The surface covered by this minibinder, on a bacterial glycosyl hydrolase, is built mostly from loops, with a few strand residues among them. It mixes aromatic rings, several histidines and small nonpolar patches with charges of both signs.

Target sequence: MHGRLLCMIFLGIIAANFAQNSAMAEEYSAYLMAYFGPEEKLHYAWSHDACNWTALNNGRPVWSPPFVRDPFINRVNGKFHLVHTTGWTGTTIGHWESDDLIHWEGGEIQVVDASKQKCWAPEFFHCDIEDVFYVFWASMHEDNHHAMYYLKTRDWKNIKPGDSAVFFNIGIHDIDLTIVQHNGTYYAFHKPGDVDDRMGNRLSTSSSLDPAADSFAKDGHGKVVFADETKPTEGPQVIQLIGQQKWHVYGDPFHAPLEAWETTDFSAFRKITVQTPQGAKHCSVIPITQSELDALLARYPAD

Starting sequence of the 72-residue binder: SKLEKISEDFMEKIFKKLEDGEIEEDDLDDILEDFKDLLKKNDEDGPPDNVTMLYFDFEYMLYEEYEKKEMQ

The predicted pose of the binder on its target:
């Protein structure tokens, strides 16, 4: 009698704990690429391996009418954030939020005053410890060249042009900043150049996102790490492979198909073969769940 | 500015030719070199990177408009 009763209690406890654990967050199983095409609208593609991509919506835009170049999407605390270039000139970036990657709420945010222009290729890094977004973009610096500007925000509210400052300035034209963190080091990929030397994507490092404490500019124009570029690349984008200490770094060789490199340590980079959507330019890549992929496929089916 | 005006006038001429079907893919590099030379020749009062900014702005716009034409 006691052994049977005790066995039923343990089975009930185990079943309850199993059911509770099975209600936890769904695992990532695929990748989403956000990109833009010549019509300057948002496009999506998906992949199982971050190498071989299938365009959603048969390669048509997934969102209209907003002007979108250089889209960057990331998940922060269960919500998707999208930032993007809003035009070739102007003082704004786009910022939008979504629960499902399909319905976007937001608008344009003025991040520089009228004395500065061009807010190109915005991205953000969310510092989980500070619970703060570091939002960065390239703007005209003293009517001379693009430099990296930034601001900090907790909630994207009440942003004013006075909140922005120089993030770093390497003394020449520099655009397309993306930042990832690994083992306490920040890795910045960015694209310096000038009219007589286009240069490709470069790598700079910092121990801090606070430019007063440590600046990416200490590395000069940055380190060349990408061998065998078809042409000098721009628009760098980094994705960590699901469950691995391995990253793919995408580059845009300017009016040619996207190219990518693999690294496990941000010191050695090996070119890999990728198949990307026709016309895809400067992109953003994130992991997604099967449920998220299924919803996207239902919303943006193949013809 | 003077360079901005020169840039706008050059772009207007080129985009009209593109609209009229007078520009082929093989012409794009030559157009960009002509624009660069025009900007550099007329860069008397601007900062050095004004040429760079105007050049890259035009390069991106030229390729975007060409690609839109090819889609039609």
């Amino acid at each position: 009698m006691h052994g049977r009763l005790l066995c039923m209690i343990f089975l009930g406890i185990i079943a309850a704990n199993f059911a509770q654990n099975s209600a936890m967050a769904e695992e990532y199983s695929a990748y989403l690429m956000a990109y833009f095409g010549p019509e300057e609208k948002l496009h999506y593609a998906w992949s199982h391996d971050a190498c071989n991509w299938t365009a959603l919506n048969n390669g048509r835009p997934v969102w209209s009418p907003p002007f979108v170049r250089d889209p960057f999407i990331n998940r922060v605390n269960g919500k998707f954030h999208l930032v993007h270039t809003t035009g070739w000139t102007g003082t704004t970036i786009g910022h939008w939020e979504s629960d499902d990657l399909i319905h976007w709420e937001g608008g344009e945010i003025q991040v520089v005053d009228a004395s500065k222009q061009k807010c190109w290729a915005p991205e953000f890094f969310h510092c989980d410890i500070e619970d703060v977004f570091y939002v960065f973009w390239a703007s005209m610096h003293e009517d001379n060249h693009h430099a990296m500007y930034y601001l900090k925000t907790r909630d994207w509210k009440n942003i004013k042009p006075g909140d922005s400052a120089v993030f770093f300035n390497i003394g020449i034209h520099d655009i397309d900043l993306t930042i990832v963190q690994h083992n306490g080091t920040y890795y910045a990929f960015h694209k310096p150049g000038d009219v007589d030397d286009r240069m490709g994507n470069r790598l700079s490092t910092s121990s801090s996102l606070d430019p007063a404490a440590d600046s990416f500019a200490k590395d000069g124009h940055g380190k060349v790490v990408f061998a065998d570029e078809t042409k000098p690349t721009e628009g760098p984008q980094v994705i960590q492979l699901i469950g691995q200490q391995k990253w793919h770094v995408y580059g845009d060789p300017f009016h040619a198909p996207l190219e990518a490199w693999e690294t496990t340590d941000f010191s050695a980079f090996r070119k890999i073969t990728v198949q990307t959507p026709q016309g895809a330019k400067h992109c953003s890549v994130i992991p997604i769940t099967q449920s998220e992929l299924d919803a996207l496929l239902a919303r943006y089916p193949a013809d | 500015s003077k360079l901005e005006k020169i840039s706008e006038d050059f772009m207007e001429k080129i985009f009209k030719k593109l609209e009229d079907g007078e520009i082929e893919e093989d012409d794009l590099d030559d157009i960009l070199e002509d624009f660069k030379d025009l900007l550099k020749k007329n860069d008397e009062d601007g900062p050095p990177d004004n040429v760079t900014m105007l050049y890259f702005d035009f390069e991106y716009m030229l390729y975007e408009e060409y690609e839109k034409k090819e889609m039609q």

Every structure and outcome described here reflects a computational prediction of the interface, and none comes from an experiment.

In the starting design, helix 3 supplies most of the interface, running from target Asn144 past Trp88 and Phe254 to Pro38. From helix 2, binder Lys36 and Lys40 form salt bridges with target Asp196. Each variant is made from, and compared with, the best design so far, called the template.

Phe56Asn together with Glu64Gln leaves predicted affinity about the same. Binder Phe56 rests against target His173 and Asp194, whereas Asn56 hydrogen-bonds to His173 and Arg198. Binder Gln64 gives up salt bridges with target Arg69 and Lys281, but removes a negative charge beside Glu40 and hydrogen-bonds to Arg69 and the Pro38 backbone. These gains and losses may cancel, and neither mutation is kept.

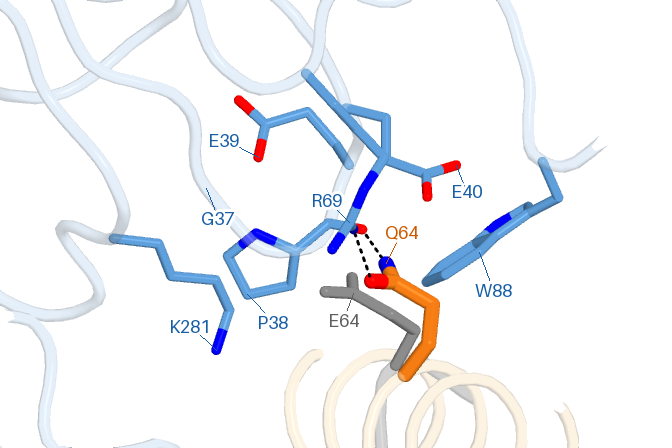
Glu64Gln, with the old side chain in gray, the new one in orange and target residues, including Pro38, Glu40, Arg69 and Lys281, in blue. The close-ups each come from a single predicted structure, whose polar contacts are dashed; the text follows the consensus of the predictions, so the two can differ.

With Glu67Asp, predicted binding is essentially unchanged. The shorter acid, late in helix 3, still touches target Pro38 and pairs with Lys281. It no longer reaches target His255, which gains a hydrogen bond from binder Glu25. Either acid seems able to serve the nearby lysine, and the template retains Glu67.

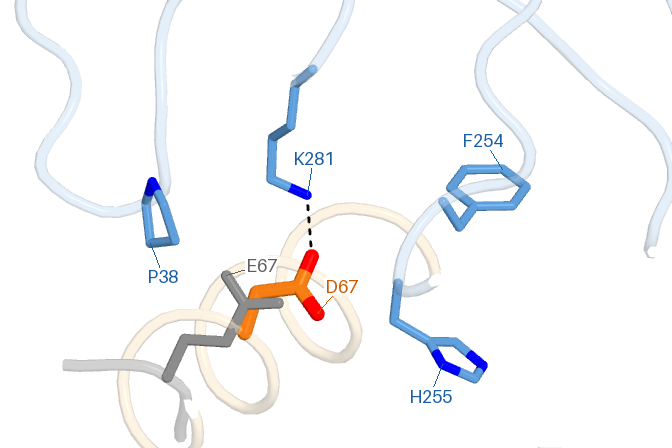
Glu67Asp beside target Pro38, His255 and Lys281.

Tyr63Thr is predicted to impair binding. In the template, binder Tyr63 lies against target Phe254 and His255. The variant cannot be placed reliably on the target, so its contacts are unknown, but a small, branched threonine probably cannot cover those rings as tyrosine does. Tyr63 stays.

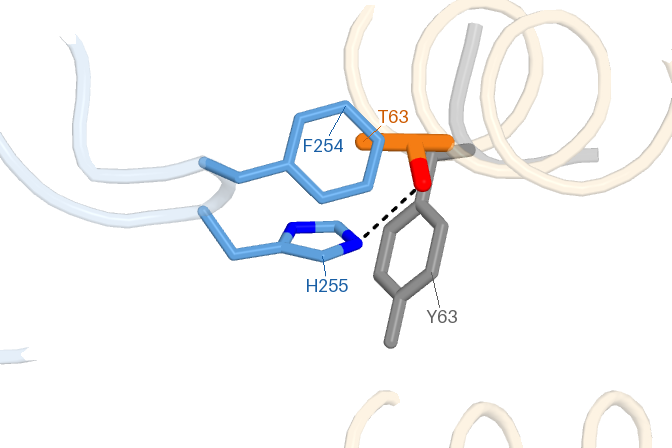
Tyr63Thr beside target Phe254 and His255.

Predicted affinity falls when Thr52Tyr is combined with Asp57Ala. Binder Thr52 originally touches target His173, while binder Asp57 forms a salt bridge with target Lys118 and sits against Trp120. The variant has no dependable modelled arrangement. Alanine cannot maintain the charge pair and tyrosine may crowd its site, but the two effects cannot be separated, and both mutations are dropped.

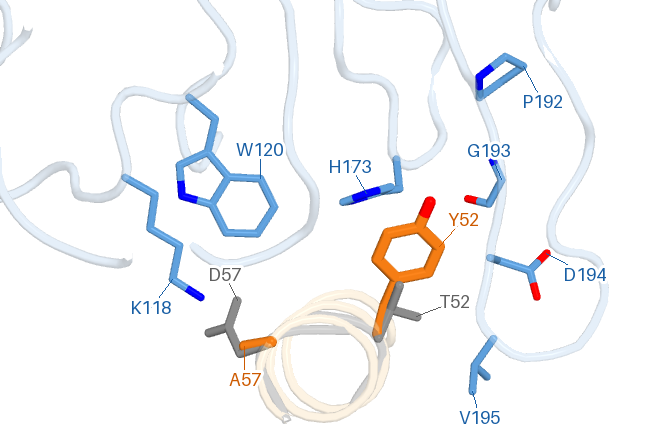
Thr52Tyr and Asp57Ala, overlaid on the template's pose, with target Lys118, Trp120, His173 and Asp194.

Asn50Leu, near the start of helix 3, is predicted to boost binding. Both side chains only graze target Asn144, so direct contact does not explain the result. Nearby, binder Thr52 shifts from target His173 to Asp194 and hydrogen-bonds to the Val195 backbone, while binder Met53 loses contact with target His146. Leucine favors helices more than asparagine does and may steady this segment. The variant becomes the template.

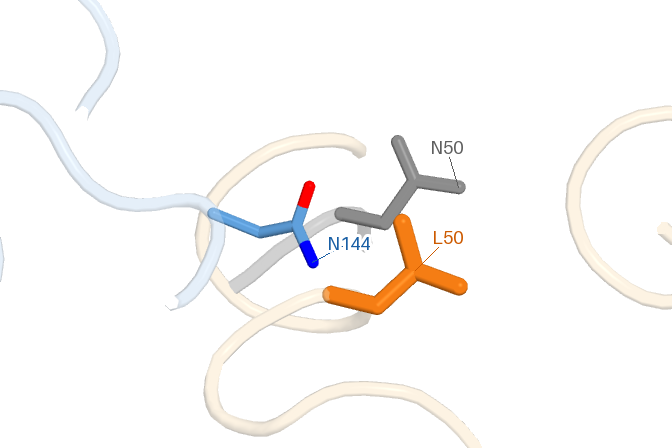
Asn50Leu beside target Asn144.

With Glu59Pro and Tyr63Leu, predicted binding is much weaker. In the template, binder Glu59 pairs with target Arg198 and touches Phe254, and binder Tyr63 covers target Phe254 and His255. No trustworthy pose emerges for the variant. Proline removes the charge and probably distorts the middle of helix 3, while leucine removes an aromatic ring. Either could contribute, and neither is carried forward.

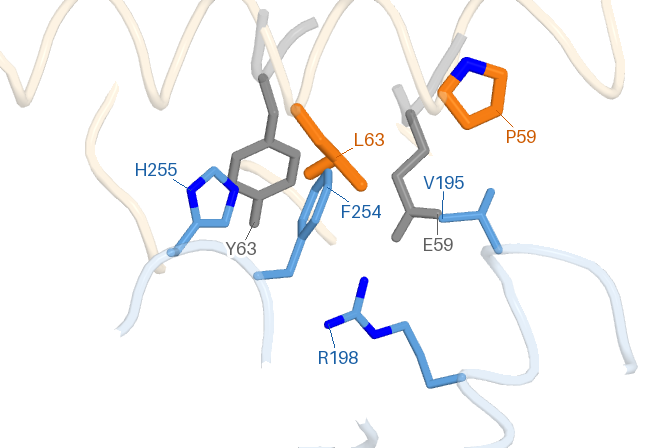
Glu59Pro and Tyr63Leu with target Arg198, Phe254 and His255.

Predicted affinity rises with the pair Glu64Asp and Glu67Trp. Binder Asp64 behaves much as the glutamate does, pairing with target Arg69 and touching Trp88 while remaining near Glu40. At binder position 67, tryptophan surrenders the salt bridge to target Lys281 and a hydrogen bond to His255. It instead spreads across target Phe36, Gly37, Pro38 and Lys281 and hydrogen-bonds to the Gly279 backbone.

Elsewhere, binder Asp29 and Lys36 gain salt bridges with target Lys231 and Asp196, respectively, while binder Val51 and Thr52 lose contacts around target Val195. A broad indole on a largely nonpolar patch is a plausible source of the gain, although neither mutation is tested alone. Both enter the template.

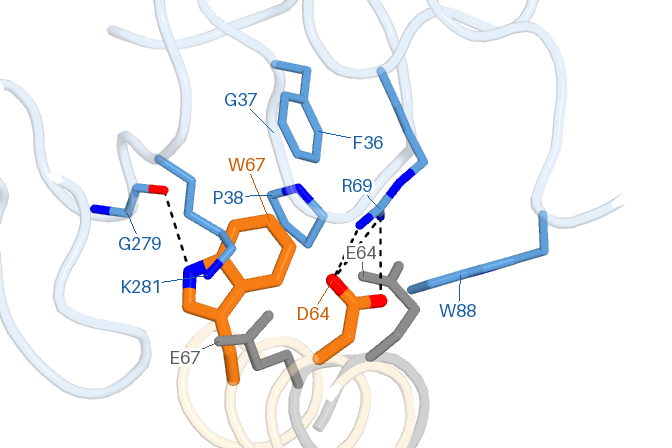
Glu64Asp and Glu67Trp among target Phe36, Pro38, Arg69, Trp88, Gly279 and Lys281.

Lys36Trp with Tyr60Thr is predicted to diminish binding sharply. Binder Lys36 normally leans on target Val195 and pairs with Asp196. Binder Tyr60 nestles among target Trp88, Trp120, Ile175 and Phe254 and hydrogen-bonds to His173. The variant's position on the target is uncertain. Threonine would probably leave the aromatic pocket underfilled, though the loss of the lysine may also matter. The template is unchanged.

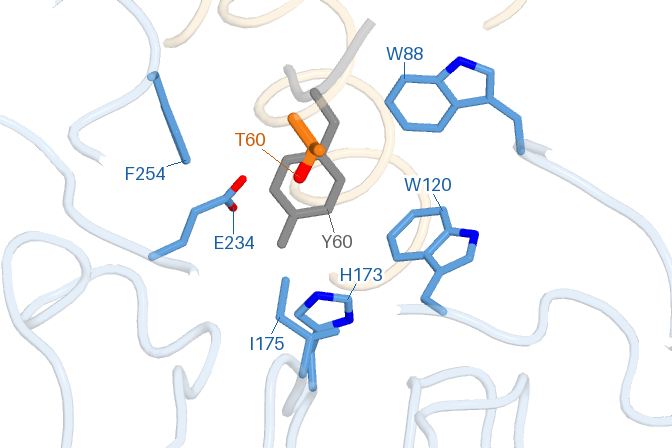
Tyr60Thr among target Trp88, Trp120, His173, Ile175 and Phe254.

For Lys36Phe plus Thr52Val, predicted affinity is far lower. Binder Phe36 preserves the contact with target Val195 but cannot pair with Asp196. Binder Val52 makes no lasting contact, whereas the threonine touches target Val195. The salt bridges from binder Asp29 and Lys40 also disappear. This suggests that the acidic target loop around Val195 needs polar partners as well as nonpolar contact, and the pair is set aside.

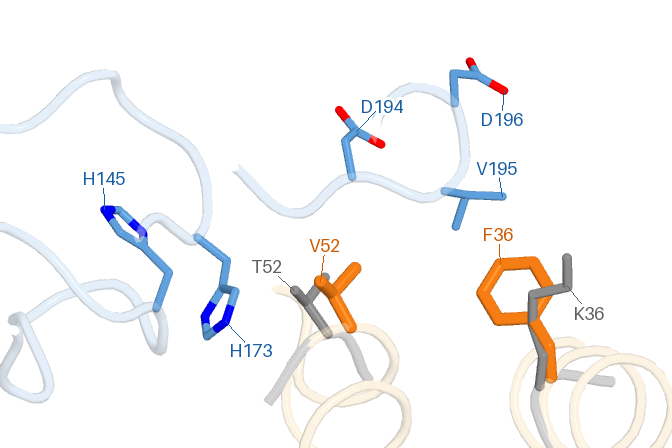
Lys36Phe and Thr52Val near target His173, Asp194, Val195 and Asp196.

Pro47Asp and Asp49Asn together are predicted to improve binding. In the loop before helix 3, binder Pro47 scarcely reaches target Asn144, whereas Asp47 hydrogen-bonds to it. Binder Asp49 rests against target Asp143 and Asn144; its replacement hydrogen-bonds to the backbones of Asp143 and Gly171 and touches Asn144 and His145. Unlike a carboxylate, an amide can donate hydrogen bonds to backbone carbonyls, which may explain part of the gain. Binder Lys36 also exchanges its salt bridge for a hydrogen bond to the target Val195 backbone. Both mutations join the template.

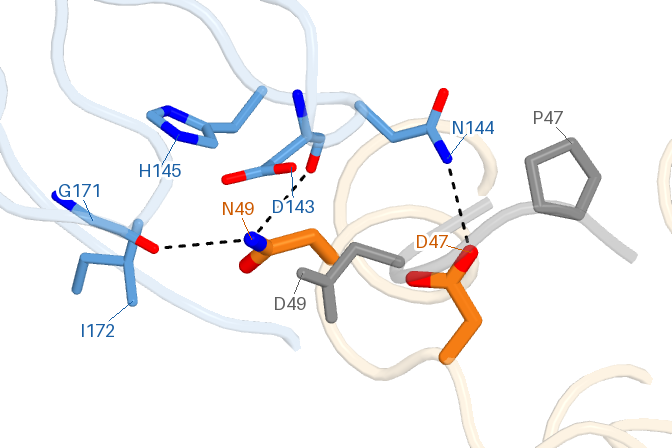
Pro47Asp and Asp49Asn with target Asp143, Asn144, His145 and Gly171.

Predicted binding is weaker with Phe56His and Trp67Ala. Binder Phe56 lies along target His173, Gly193, Asp194 and Arg198, a surface that histidine only skims. Binder Ala67 retains just target Pro38 from the broad patch under the tryptophan. Binder Asp64 gains a salt bridge to target Lys281, but reduced packing at one or both mutated sites apparently outweighs it. Neither mutation is adopted.

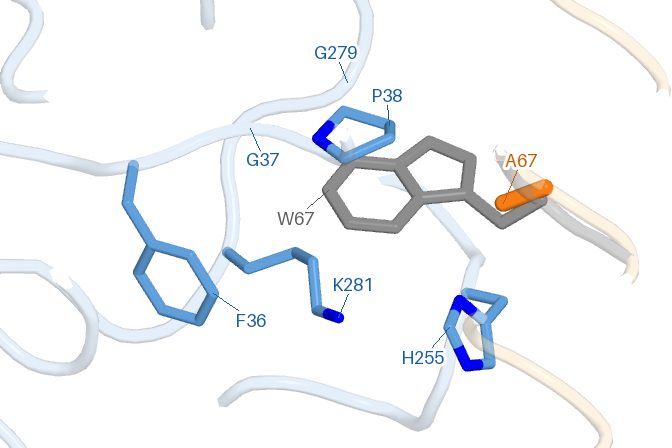
Trp67Ala beside target Phe36, Gly37, Pro38, His255 and Lys281.

When Lys40Gly accompanies Lys68Arg, predicted affinity falls. Glycine removes the salt bridge from binder position 40 to target Asp196 and may loosen helix 2. Binder Arg68 largely reproduces the lysine's interactions, touching target Pro38 and pairing with Glu40 while still close to the positive Arg69, and adds a hydrogen bond to the Pro38 backbone. The contacts make the glycine the likelier cause, without isolating it. The template keeps both lysines.

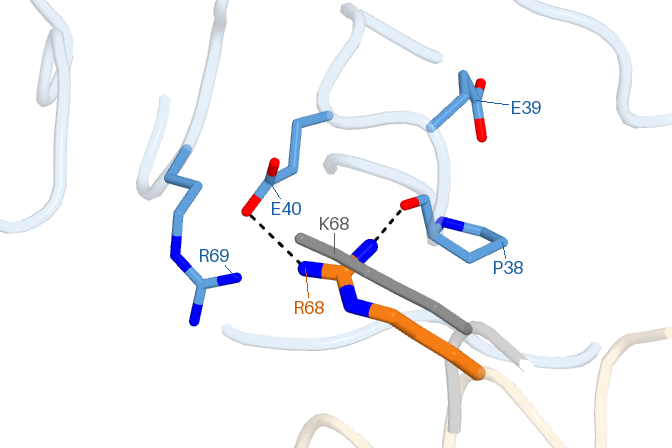
Lys68Arg near target Pro38, Glu40 and Arg69.

Trp67Phe has little effect on predicted binding. Of the tryptophan's target partners, the smaller ring keeps only His255. Meanwhile, binder Tyr60 gains contact with target Glu234, and binder Asp64 hydrogen-bonds to target His255. These adjustments may compensate, and the result suggests that the full spread of tryptophan contacts is not essential. Trp67 remains in the template.

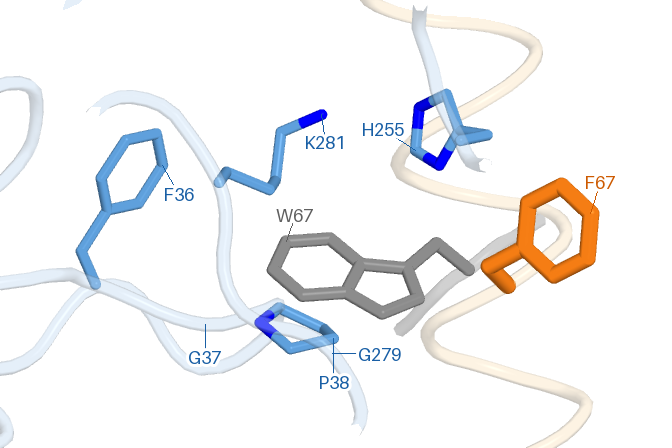
Trp67Phe with target Phe36, Pro38, His255 and Lys281.

Lys40Thr combined with Asp64Tyr is predicted to impair binding severely. Binder Thr40 has no stable partner in place of the salt bridge to target Asp196. Binder Tyr64 hydrogen-bonds to target Glu40 and the Pro38 backbone, but abandons the salt bridge with Arg69 and the contact with Trp88. Contacts around target Val195 also thin out. Losing charge pairs at separate parts of the interface probably costs more than the new bonds return, and the variant is not retained.

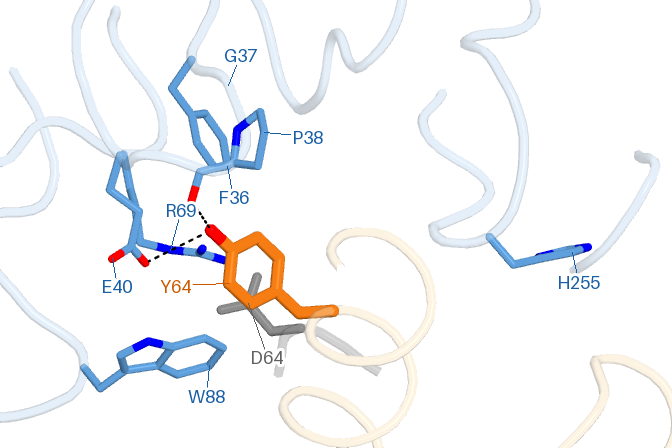
Asp64Tyr among target Pro38, Glu40, Arg69 and Trp88.

The best design overall carries Pro47Asp, Asp49Asn, Asn50Leu, Glu64Asp and Glu67Trp. Its predicted affinity is far higher than that of the starting design, and its interface is modelled with confidence.

Final binder sequence: SKLEKISEDFMEKIFKKLEDGEIEEDDLDDILEDFKDLLKKNDEDGDPNLVTMLYFDFEYMLYDEYWKKEMQ

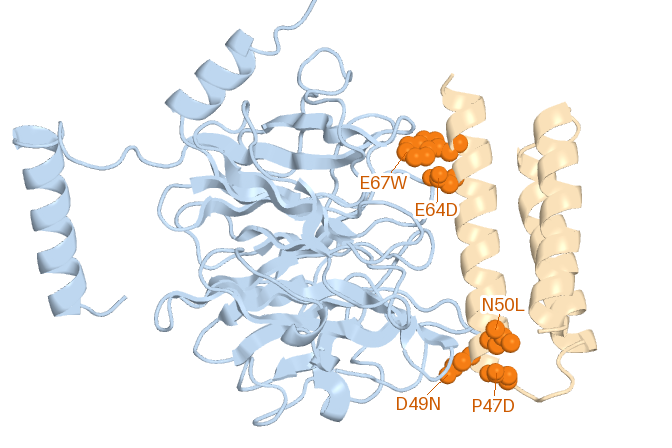
The whole final complex, with the target in pale blue, the binder in pale orange and side chains that differ from the start as orange spheres.

Against this target, the predictions favor an unbroken helix 3 with an aromatic face. Binder Phe56 lies by target His173, binder Tyr60 fills the pocket lined by target Trp88 and Trp120, and binder Tyr63 covers target Phe254 and His255. At binder position 67, tryptophan and phenylalanine fare about equally. Around this face, the favored design places complementary charges: binder Asp57, Glu59 and Asp64 meet target Lys118, Arg198 and Arg69, while binder Lys40 and Lys68 meet target Asp196 and Glu40. Binder Lys36 and Thr52 offer hydrogen bonds to the target Val195 backbone. At the start of helix 3, the predictions prefer leucine at binder position 50 and the hydrogen-bonding pair Asp47 and Asn49.

The predictions disfavor shrinking binder Tyr63 to threonine. On the less direct evidence of paired mutations, they also argue against proline in the middle of helix 3, small replacements for Tyr60 or Trp67, and removal of Lys36, Lys40 or Asp57. Binder position 64 accepts either acid, and glutamine alongside Asn56, but the variant with a bulky tyrosine there is predicted to bind much more weakly.